# Residue replacements in a minibinder against a DUF6985 protein

The starting design is an 80-residue minibinder that sets its fourth strand and first helix against a DUF6985 domain-containing protein from Neocallimastigaceae.

Target sequence: MTLIRDITKKNEYFLNGLIYCPFLEKDITVTIEEDADLVYAEKCANHLTNLDEKLINKICERISAYHQYMLSEWNDEFVKEINKKVPKDVSGRDILKYISQPELIIYEKPKEKKNDIGYTIAGLCSWEPEHGIDIILRNETLLYVGPSECLGSWADDDEYEVLY

Starting design: MRVYRFIIPFKGADGDYILTITIYVDDEDGKTTYNPEAIVRDANDLSGSLLVETGRDIDSLEKLSRWLELALKAVIRRFV

Predicted starting complex, target first:
């Protein structure tokens, strides 16, 4: 069975599709670089749909850390506006409800990363409306949860450092 | 510090847009760093932004080139 459904050409650079993401409990858009291997894209989809509970909990913890960090950085007026949309003490899996428009992004894998799986889940969140949220996974490692900074999925590991 | 700005109008799938790429270049003690920014706005409403991408303290032309490529891919993914 093919997990990525309804693959169509979006433009000269990307294909689009759909995947059901179990831990987000919804269908999400999949965006695949035109030159990416579709067998590889299916492996990324399979990896995402089969994340173990420990890794999912770590993702949720890191999203909450990002949320709390941004609350500490904004002025009180903006924090008040965020708290109207996202409870300040939300925790665990409940934080996932506050990521909107999630998208799986699959970049072309570098040739030297033979057996590696790497991808990005991008979305929107109220605590950083300009840059949203990127969640970057490689193999069994959660590399990054933070604002979109054009890191991609294949940067050097030290480029994914955050303060939280 | 020097500032380089490129203003690129484009037609997207759902409208007309303006992409502004700004590269802040800081030269200090023989070390050059780049802080690039890519902002997409509705061509008919320049008061807000539809996409903001920023890079921080990029210290080589090669890394800047990769940042720019990924930023353009984000624009194409979102608007084209």
């Amino acid at each position: 069975m093919t997990l990525i459904r309804d693959i169509t050409k979006k433009n000269e650079y990307f294909l689009n599709g759909l995947i059901y993401c179990p831990f987000l409990e919804k269908d999400i858009t999949v965006t695949i670089e035109e030159d990416a291997d579709l067998v590889y894209a299916e492996k990324c989809a399979n990896h995402l749909t089969n994340l173990d509970e420990k890794l999912i909990n770590k993702i949720c913890e890191r999203i909450s850390a990002y949320h709390q960090y941004m609350l500490s950085e904004w002025n009180d007026e903006f924090v008040k506006e965020i708290n109207k949309k996202v409870p300040k003490d939300v925790s665990g899996r409940d934080i996932l409800k506050y990521i909107s428009q999630p998208e799986l992004i699959i970049y072309e894998k570098p040739k030297e990363k033979k057996n590696d799986i790497g991808y990005t889940i991008a979305g929107l969140c109220s605590w950083e409306p300009e840059h949203g949220i990127d969640i970057i996974l490689r193999n069994e490692t959660l590399l990054y949860v933070g604002p979109s900074e054009c890191l991609g999925s294949w940067a050097d590991d030290d480029e994914y450092e955050v303060l939280y | 510090m020097r500032v380089y700005r490129f203003i690129i109008p484009f037609k997207g799938a759902d409208g007309d847009y303006i992409l502004t790429i700004t590269i802040y270049v800081d030269d200090e003690d023989g070390k050059t760093t780049y802080n690039p920014e890519a902002i997409v706005r509705d061509a008919n409403d320049l008061s807000g932004s539809l996409l903001v991408e920023t890079g921080r303290d990029i210290d080589s032309l090669e890394k800047l080139s990769r940042w720019l490529e990924l930023a353009l891919k984000a624009v194409i993914r979102r608007f084209v």

The binder's strand, from Val52 to Thr54, meets target loops at His131, Ser148 and Cys150. Along the binder's helix, Trp67 and Leu70 cover target Cys150, while Lys73, Ile76 and Arg77 gather around target Phe14. Binder Lys73 and Arg77 also form salt bridges with target Glu33 and Glu103, respectively.

All structures and outcomes here come from comparing computed predictions, and none is measured. Each mutant is built on the best design so far and judged against it.

## p.Val52Ile, p.Lys73Met and p.Arg77Lys

This mutant is predicted to bind far worse than the starting design, which is retained. The model cannot place it reliably, so its contacts are unknown. Methionine at binder position 73 lacks the charge that pairs with target Glu33, and lysine at 77 may not match arginine's reach to target Glu103. Isoleucine also adds bulk beside target His131, and these effects cannot be separated.

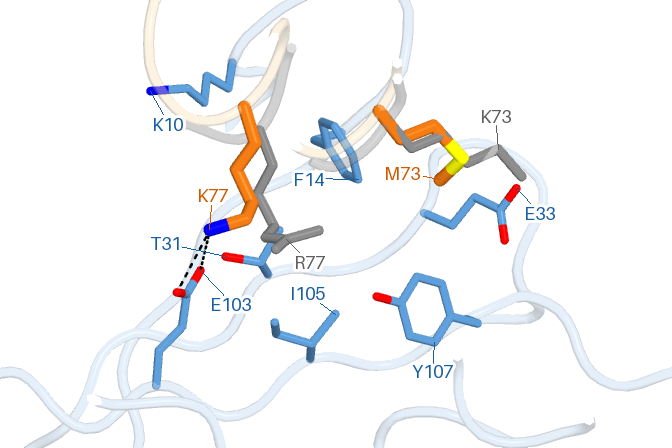
Binder p.Arg77Lys and p.Lys73Met, with old side chains gray and new ones orange, near target Phe14, Glu33 and Glu103 in blue. Throughout, dashed lines are the polar contacts of just the one model drawn; the text goes by what most predictions agree on, which may be fewer bonds.

## p.Glu53Arg, p.Thr54Arg and p.Leu70Met

Predicted affinity increases with these replacements, and all are carried forward. On the binder's strand, Arg53 hydrogen-bonds to the backbone of target Ser148, and Arg54 exchanges threonine's hydrogen bond to target His131 for a salt bridge with target Glu130. Binder Met70 keeps leucine's contacts with target Tyr107 and Cys150 but leaves Leu151 and Gly152, while binder Arg66 gains a salt bridge with target Asp156. Added positive charge plausibly suits this acidic surface, although no replacement is tested alone.

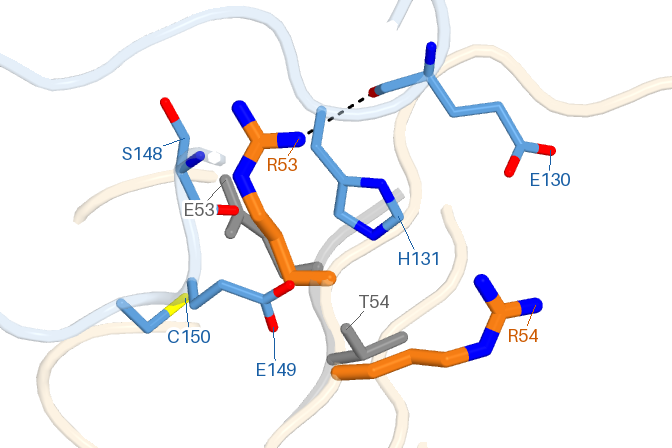
Binder p.Glu53Arg and p.Thr54Arg beside target Glu130, His131, Ser148 and Cys150.

## p.Ala74Asp and p.Arg77Met

The mutant with this helix pair scores above the best design so far and takes its place. Binder Met77 preserves arginine's contacts with target Lys10, Phe14, Thr31 and Ile105 and extends to Tyr107, a largely nonpolar setting. The salt bridge with target Glu103 passes to binder Arg78, which may offset the lost charge. Binder Asp74 only grazes target Cys150, where alanine has no lasting contact, and binder Val80 loosens from target Asn11.

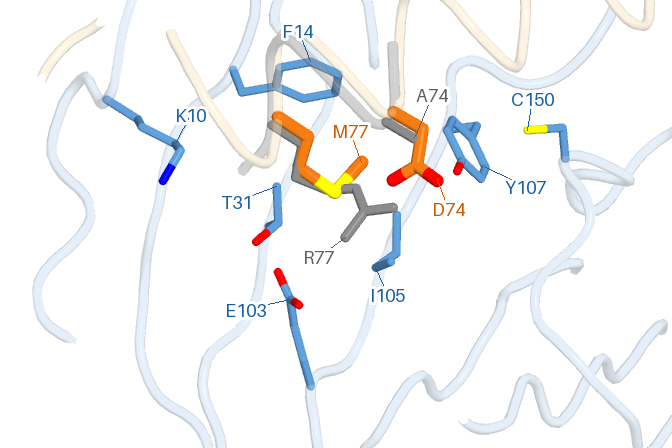
Binder p.Arg77Met and p.Ala74Asp with target Phe14, Glu103, Tyr107 and Cys150.

## p.Arg53Lys, p.Arg66Asn and p.Arg78His

Without these arginines the design is less likely to bind, by the model, and the mutant is set aside. Binder Asn66 gives up salt bridges with target Asp156 and Glu159, and binder His78 no longer pairs with target Glu103. Binder Lys53 still reaches target Ser148 and Cys150 but not Glu149. Reduced charge pairing along the helix is a likely cause.

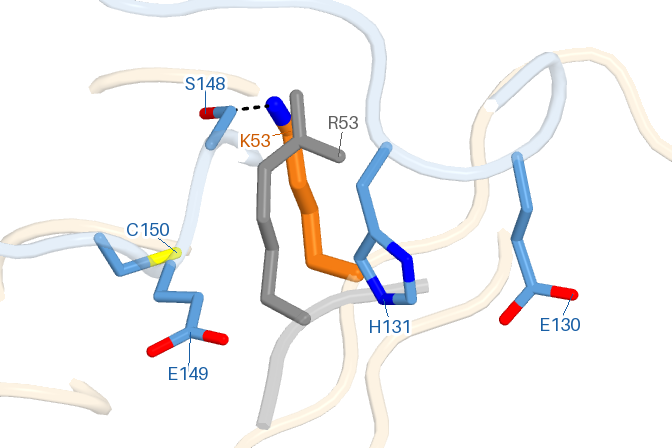
Binder p.Arg53Lys beside target Ser148, Glu149 and Cys150.

## p.Leu46Asp and p.Met77Arg

Predicted affinity decreases, so neither replacement is kept. Restored binder Arg77 reclaims target Glu103 at the expense of binder Arg78 and lacks methionine's contact with target Tyr107. Binder Lys63 and Arg66 also lose contacts with target Glu159 and Asp156, respectively. Binder loop position 46 has no stable target contact with either side chain, but aspartate could act indirectly through the fold.

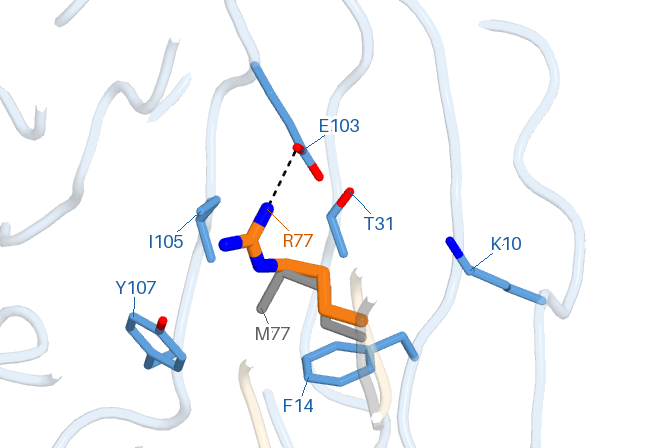
Binder p.Met77Arg among target Phe14, Glu103, Ile105 and Tyr107.

## p.Gly55Ser, p.Met77Arg and p.Phe79Tyr

This combination scores about level with the best design so far, which stands. Binder Arg77 again replaces Arg78 as the partner of target Glu103, while binder positions 55 and 79 remain outside the interface. New polar contacts from binder Arg53 and Arg54 to target Glu130, and from binder Arg56 to target Glu159, may compensate for any loss. Arginine at 77 therefore appears tolerable in some settings.

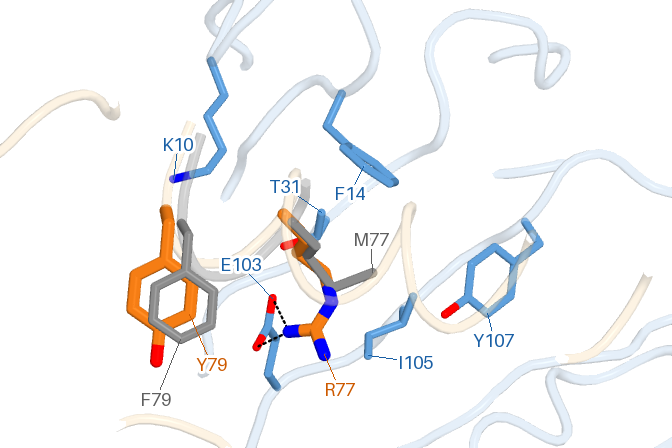
Binder p.Met77Arg and p.Phe79Tyr with target Phe14, Thr31 and Glu103.

## p.Arg53Leu and p.Val80Leu

With these leucines the mutant is predicted to bind worse and is discarded. Binder Leu53 still rests against target Cys150 but loses arginine's contacts with target Ser148 and Glu149. At the binder's terminus, position 80 stays marginal to target Asn11. The strand replacement seems the likelier cause, since leucine's side chain cannot donate a hydrogen bond.

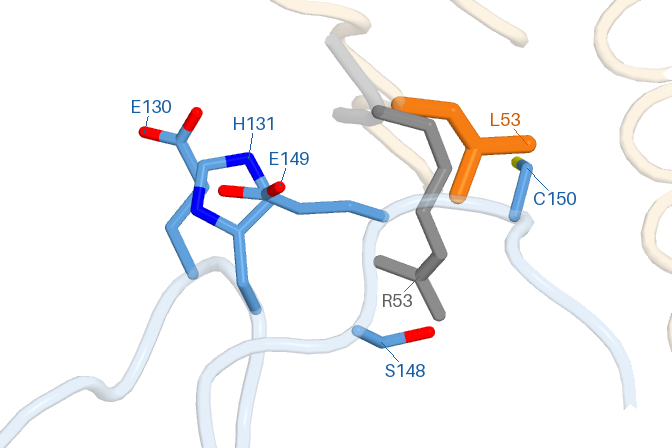
Binder p.Arg53Leu near target Ser148, Glu149 and Cys150.

## p.Trp67Asn, p.Lys73Phe and p.Arg78Gln

By the model, this mutant is far less likely to bind, and it is not adopted. No dependable bound arrangement emerges, so only the earlier contacts guide interpretation. Binder Trp67 covers target Cys150 and hydrogen-bonds to the backbone of target Glu149, which the smaller asparagine may be unable to span. Phenylalanine and glutamine remove the charges that pair with target Glu33 and Glu103.

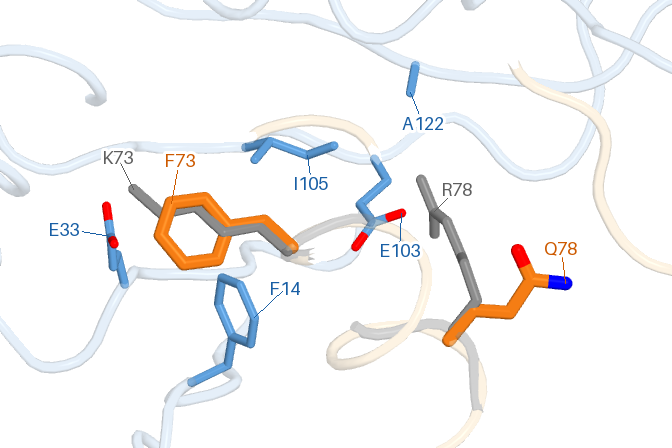
Binder p.Lys73Phe and p.Arg78Gln, laid onto the earlier design's pose, near target Phe14, Glu33 and Glu103.

## p.Val52Ile and p.Met77Tyr

These larger side chains score far below the best design so far and are dropped. Binder Ile52 loses valine's backbone hydrogen bond to target His131. Binder Tyr77 hydrogen-bonds to target Glu103 but forfeits contact with target Ile105 and Tyr107 and the backbone bond to target Lys10. A rigid ring may fit here less well than flexible methionine or arginine, though the strand replacement could matter as much.

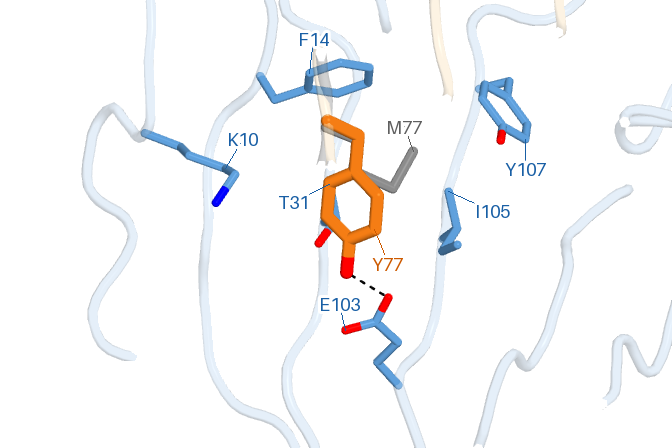
Binder p.Met77Tyr among target Lys10, Glu103, Ile105 and Tyr107.

## p.Arg53His and p.Ala71Val

This pair is predicted to bind worse and is not retained. Binder His53 keeps only the contact with target Cys150, losing Ser148 and Glu149. Binder Val71 meets the same cysteine as alanine does, but binder Trp67 loses its hold on target Glu149 and Cys150. The branched valine may crowd the tryptophan one helical turn away.

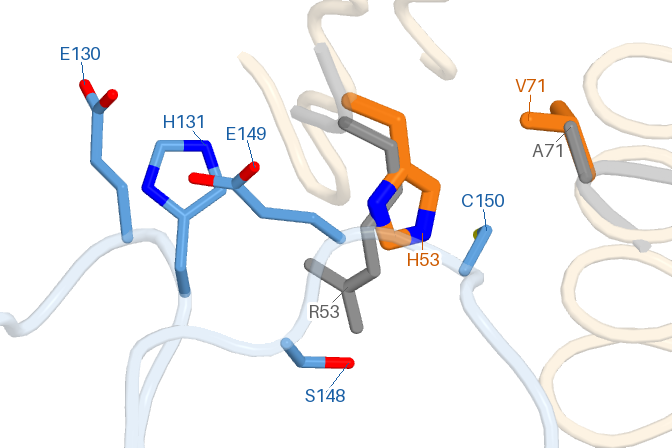
Binder p.Arg53His and p.Ala71Val around target Ser148, Glu149 and Cys150.

## p.Arg54Met, p.Lys73Gly and p.Arg78Lys

Predicted affinity decreases sharply, and the mutant is rejected. Binder Gly73 has no side chain to pair with target Glu33 and scarcely reaches target Phe14; glycine also tends to destabilize helices. The binder's strand loses backbone hydrogen bonds from position 54 to target Glu149 and from Val52 to target His131. Binder Lys78 maintains the salt bridge with target Glu103, making it the least likely cause.

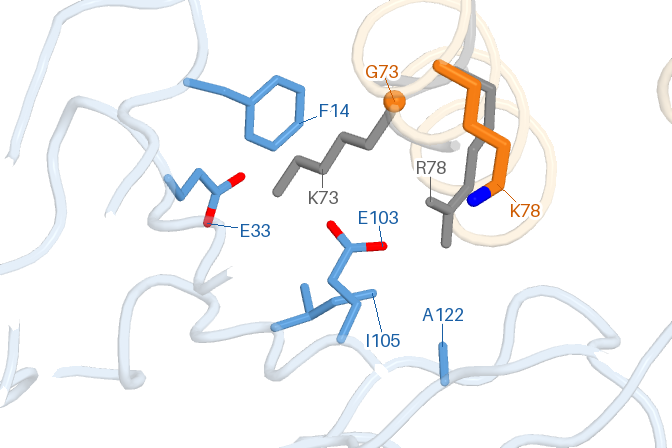
Binder p.Lys73Gly and p.Arg78Lys with target Phe14, Glu33 and Glu103.

## p.Val52Gln, p.Arg54Lys and p.Met70Leu

These replacements leave predicted affinity essentially unchanged and are not carried forward. Binder Gln52 now leans on target Glu130, while the strand's backbone bonds to target His131 and Glu149 lapse. Binder Leu70 keeps methionine's contacts with target Tyr107 and Cys150 and adds Gly152. Either hydrophobic residue seems to serve at 70, and those strand bonds appear dispensable here.

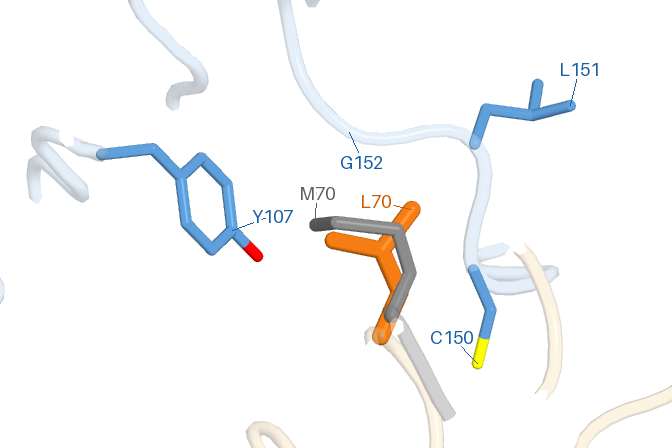
Binder p.Met70Leu against target Tyr107, Cys150, Leu151 and Gly152.

## p.Asn44Phe, p.Lys63Arg and p.Met77Arg

The model rates this mutant about as likely to bind as the best design so far, which is kept. Binder Arg63 retains lysine's salt bridge with target Asp158 and also pairs with target Asp156. Binder Arg77 once more trades target Tyr107 for Glu103, displacing binder Arg78. Binder loop position 44 makes no lasting target contact before or after.

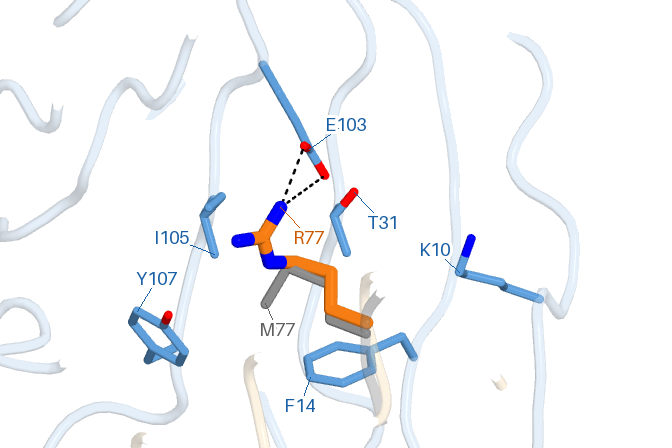
Binder p.Met77Arg near target Thr31, Glu103 and Tyr107.

## p.Arg66Val and p.Ile76Ser

A large decrease in predicted affinity rules out this pair. Binder Val66 cannot form arginine's salt bridges with target Asp156 and Glu159. Binder Ser76 keeps the backbone hydrogen bond to target Asn11 but loses isoleucine's nonpolar contact with target Tyr13 and Phe14. The helix probably suffers from losing support toward both ends at once.

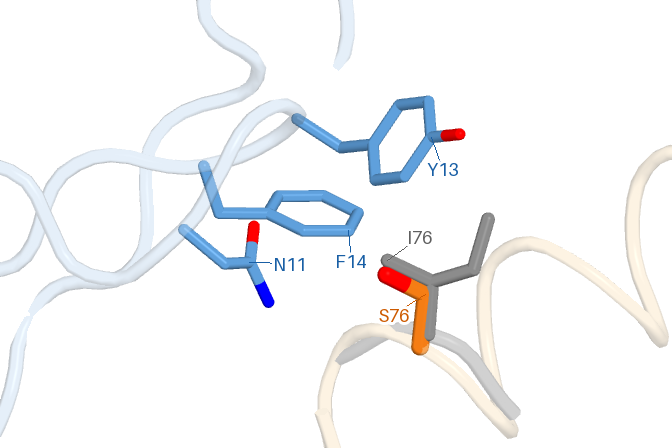
Binder p.Ile76Ser beside target Asn11, Tyr13 and Phe14.

## p.Ser49Asp and p.Met77Glu

With these acidic residues the design is predicted to bind far worse, and neither is kept. Binder Asp49 puts a negative charge near target Glu130, which serine only brushes. Binder Glu77 gains a salt bridge with target Lys10 but leaves Ile105 and Tyr107 and sits close to target Glu103, whose pairing with binder Arg78 disappears. Repulsion between like charges is a plausible explanation at both sites.

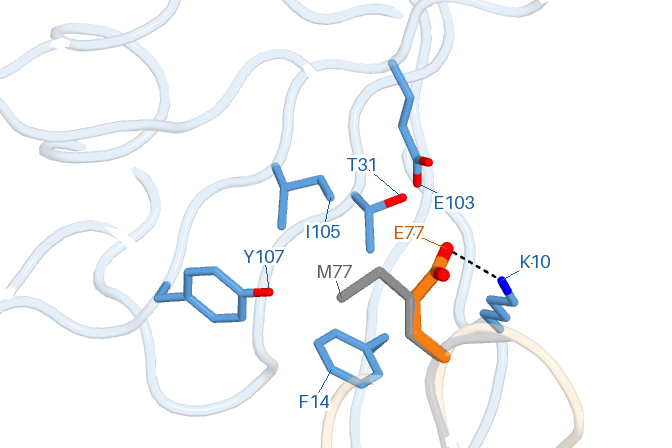
Binder p.Met77Glu among target Lys10, Phe14 and Glu103.

## The final design and the target's preferences

The best design overall carries p.Glu53Arg, p.Thr54Arg, p.Leu70Met, p.Ala74Asp and p.Arg77Met. It is predicted to bind far better than the starting design, and its interface is modelled with confidence.

Final design: MRVYRFIIPFKGADGDYILTITIYVDDEDGKTTYNPEAIVRDANDLSGSLLVRRGRDIDSLEKLSRWLEMALKDVIMRFV

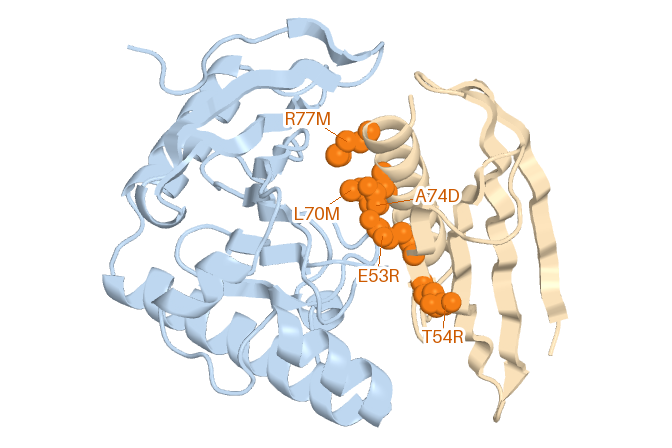
The final complex, with the target pale blue, the binder pale orange and side chains that differ from the start as orange spheres.

Because every mutant combines replacements, preferences at single positions remain inferences. The predictions favor a binder helix with a hydrophobic face: Trp67, a small Ala71 and methionine or leucine at 70 over target Cys150, with Ile76 against target Tyr13 and Phe14. Binder position 77 suits a long, flexible side chain reaching target Ile105, with methionine favored and arginine sometimes comparable.

Around this face, they favor positive charge at binder positions 63 and 66 for target Asp156, Asp158 and Glu159, at binder 73 for target Glu33, and at binder 78 or 77 for target Glu103. On the binder's strand they favor arginine at 53 and accept arginine or lysine at 54. They disfavor acidic residues facing target Glu103 or Glu130, loss of charge at binder 66 or 73, a small polar residue at 76 and an aromatic ring at 77.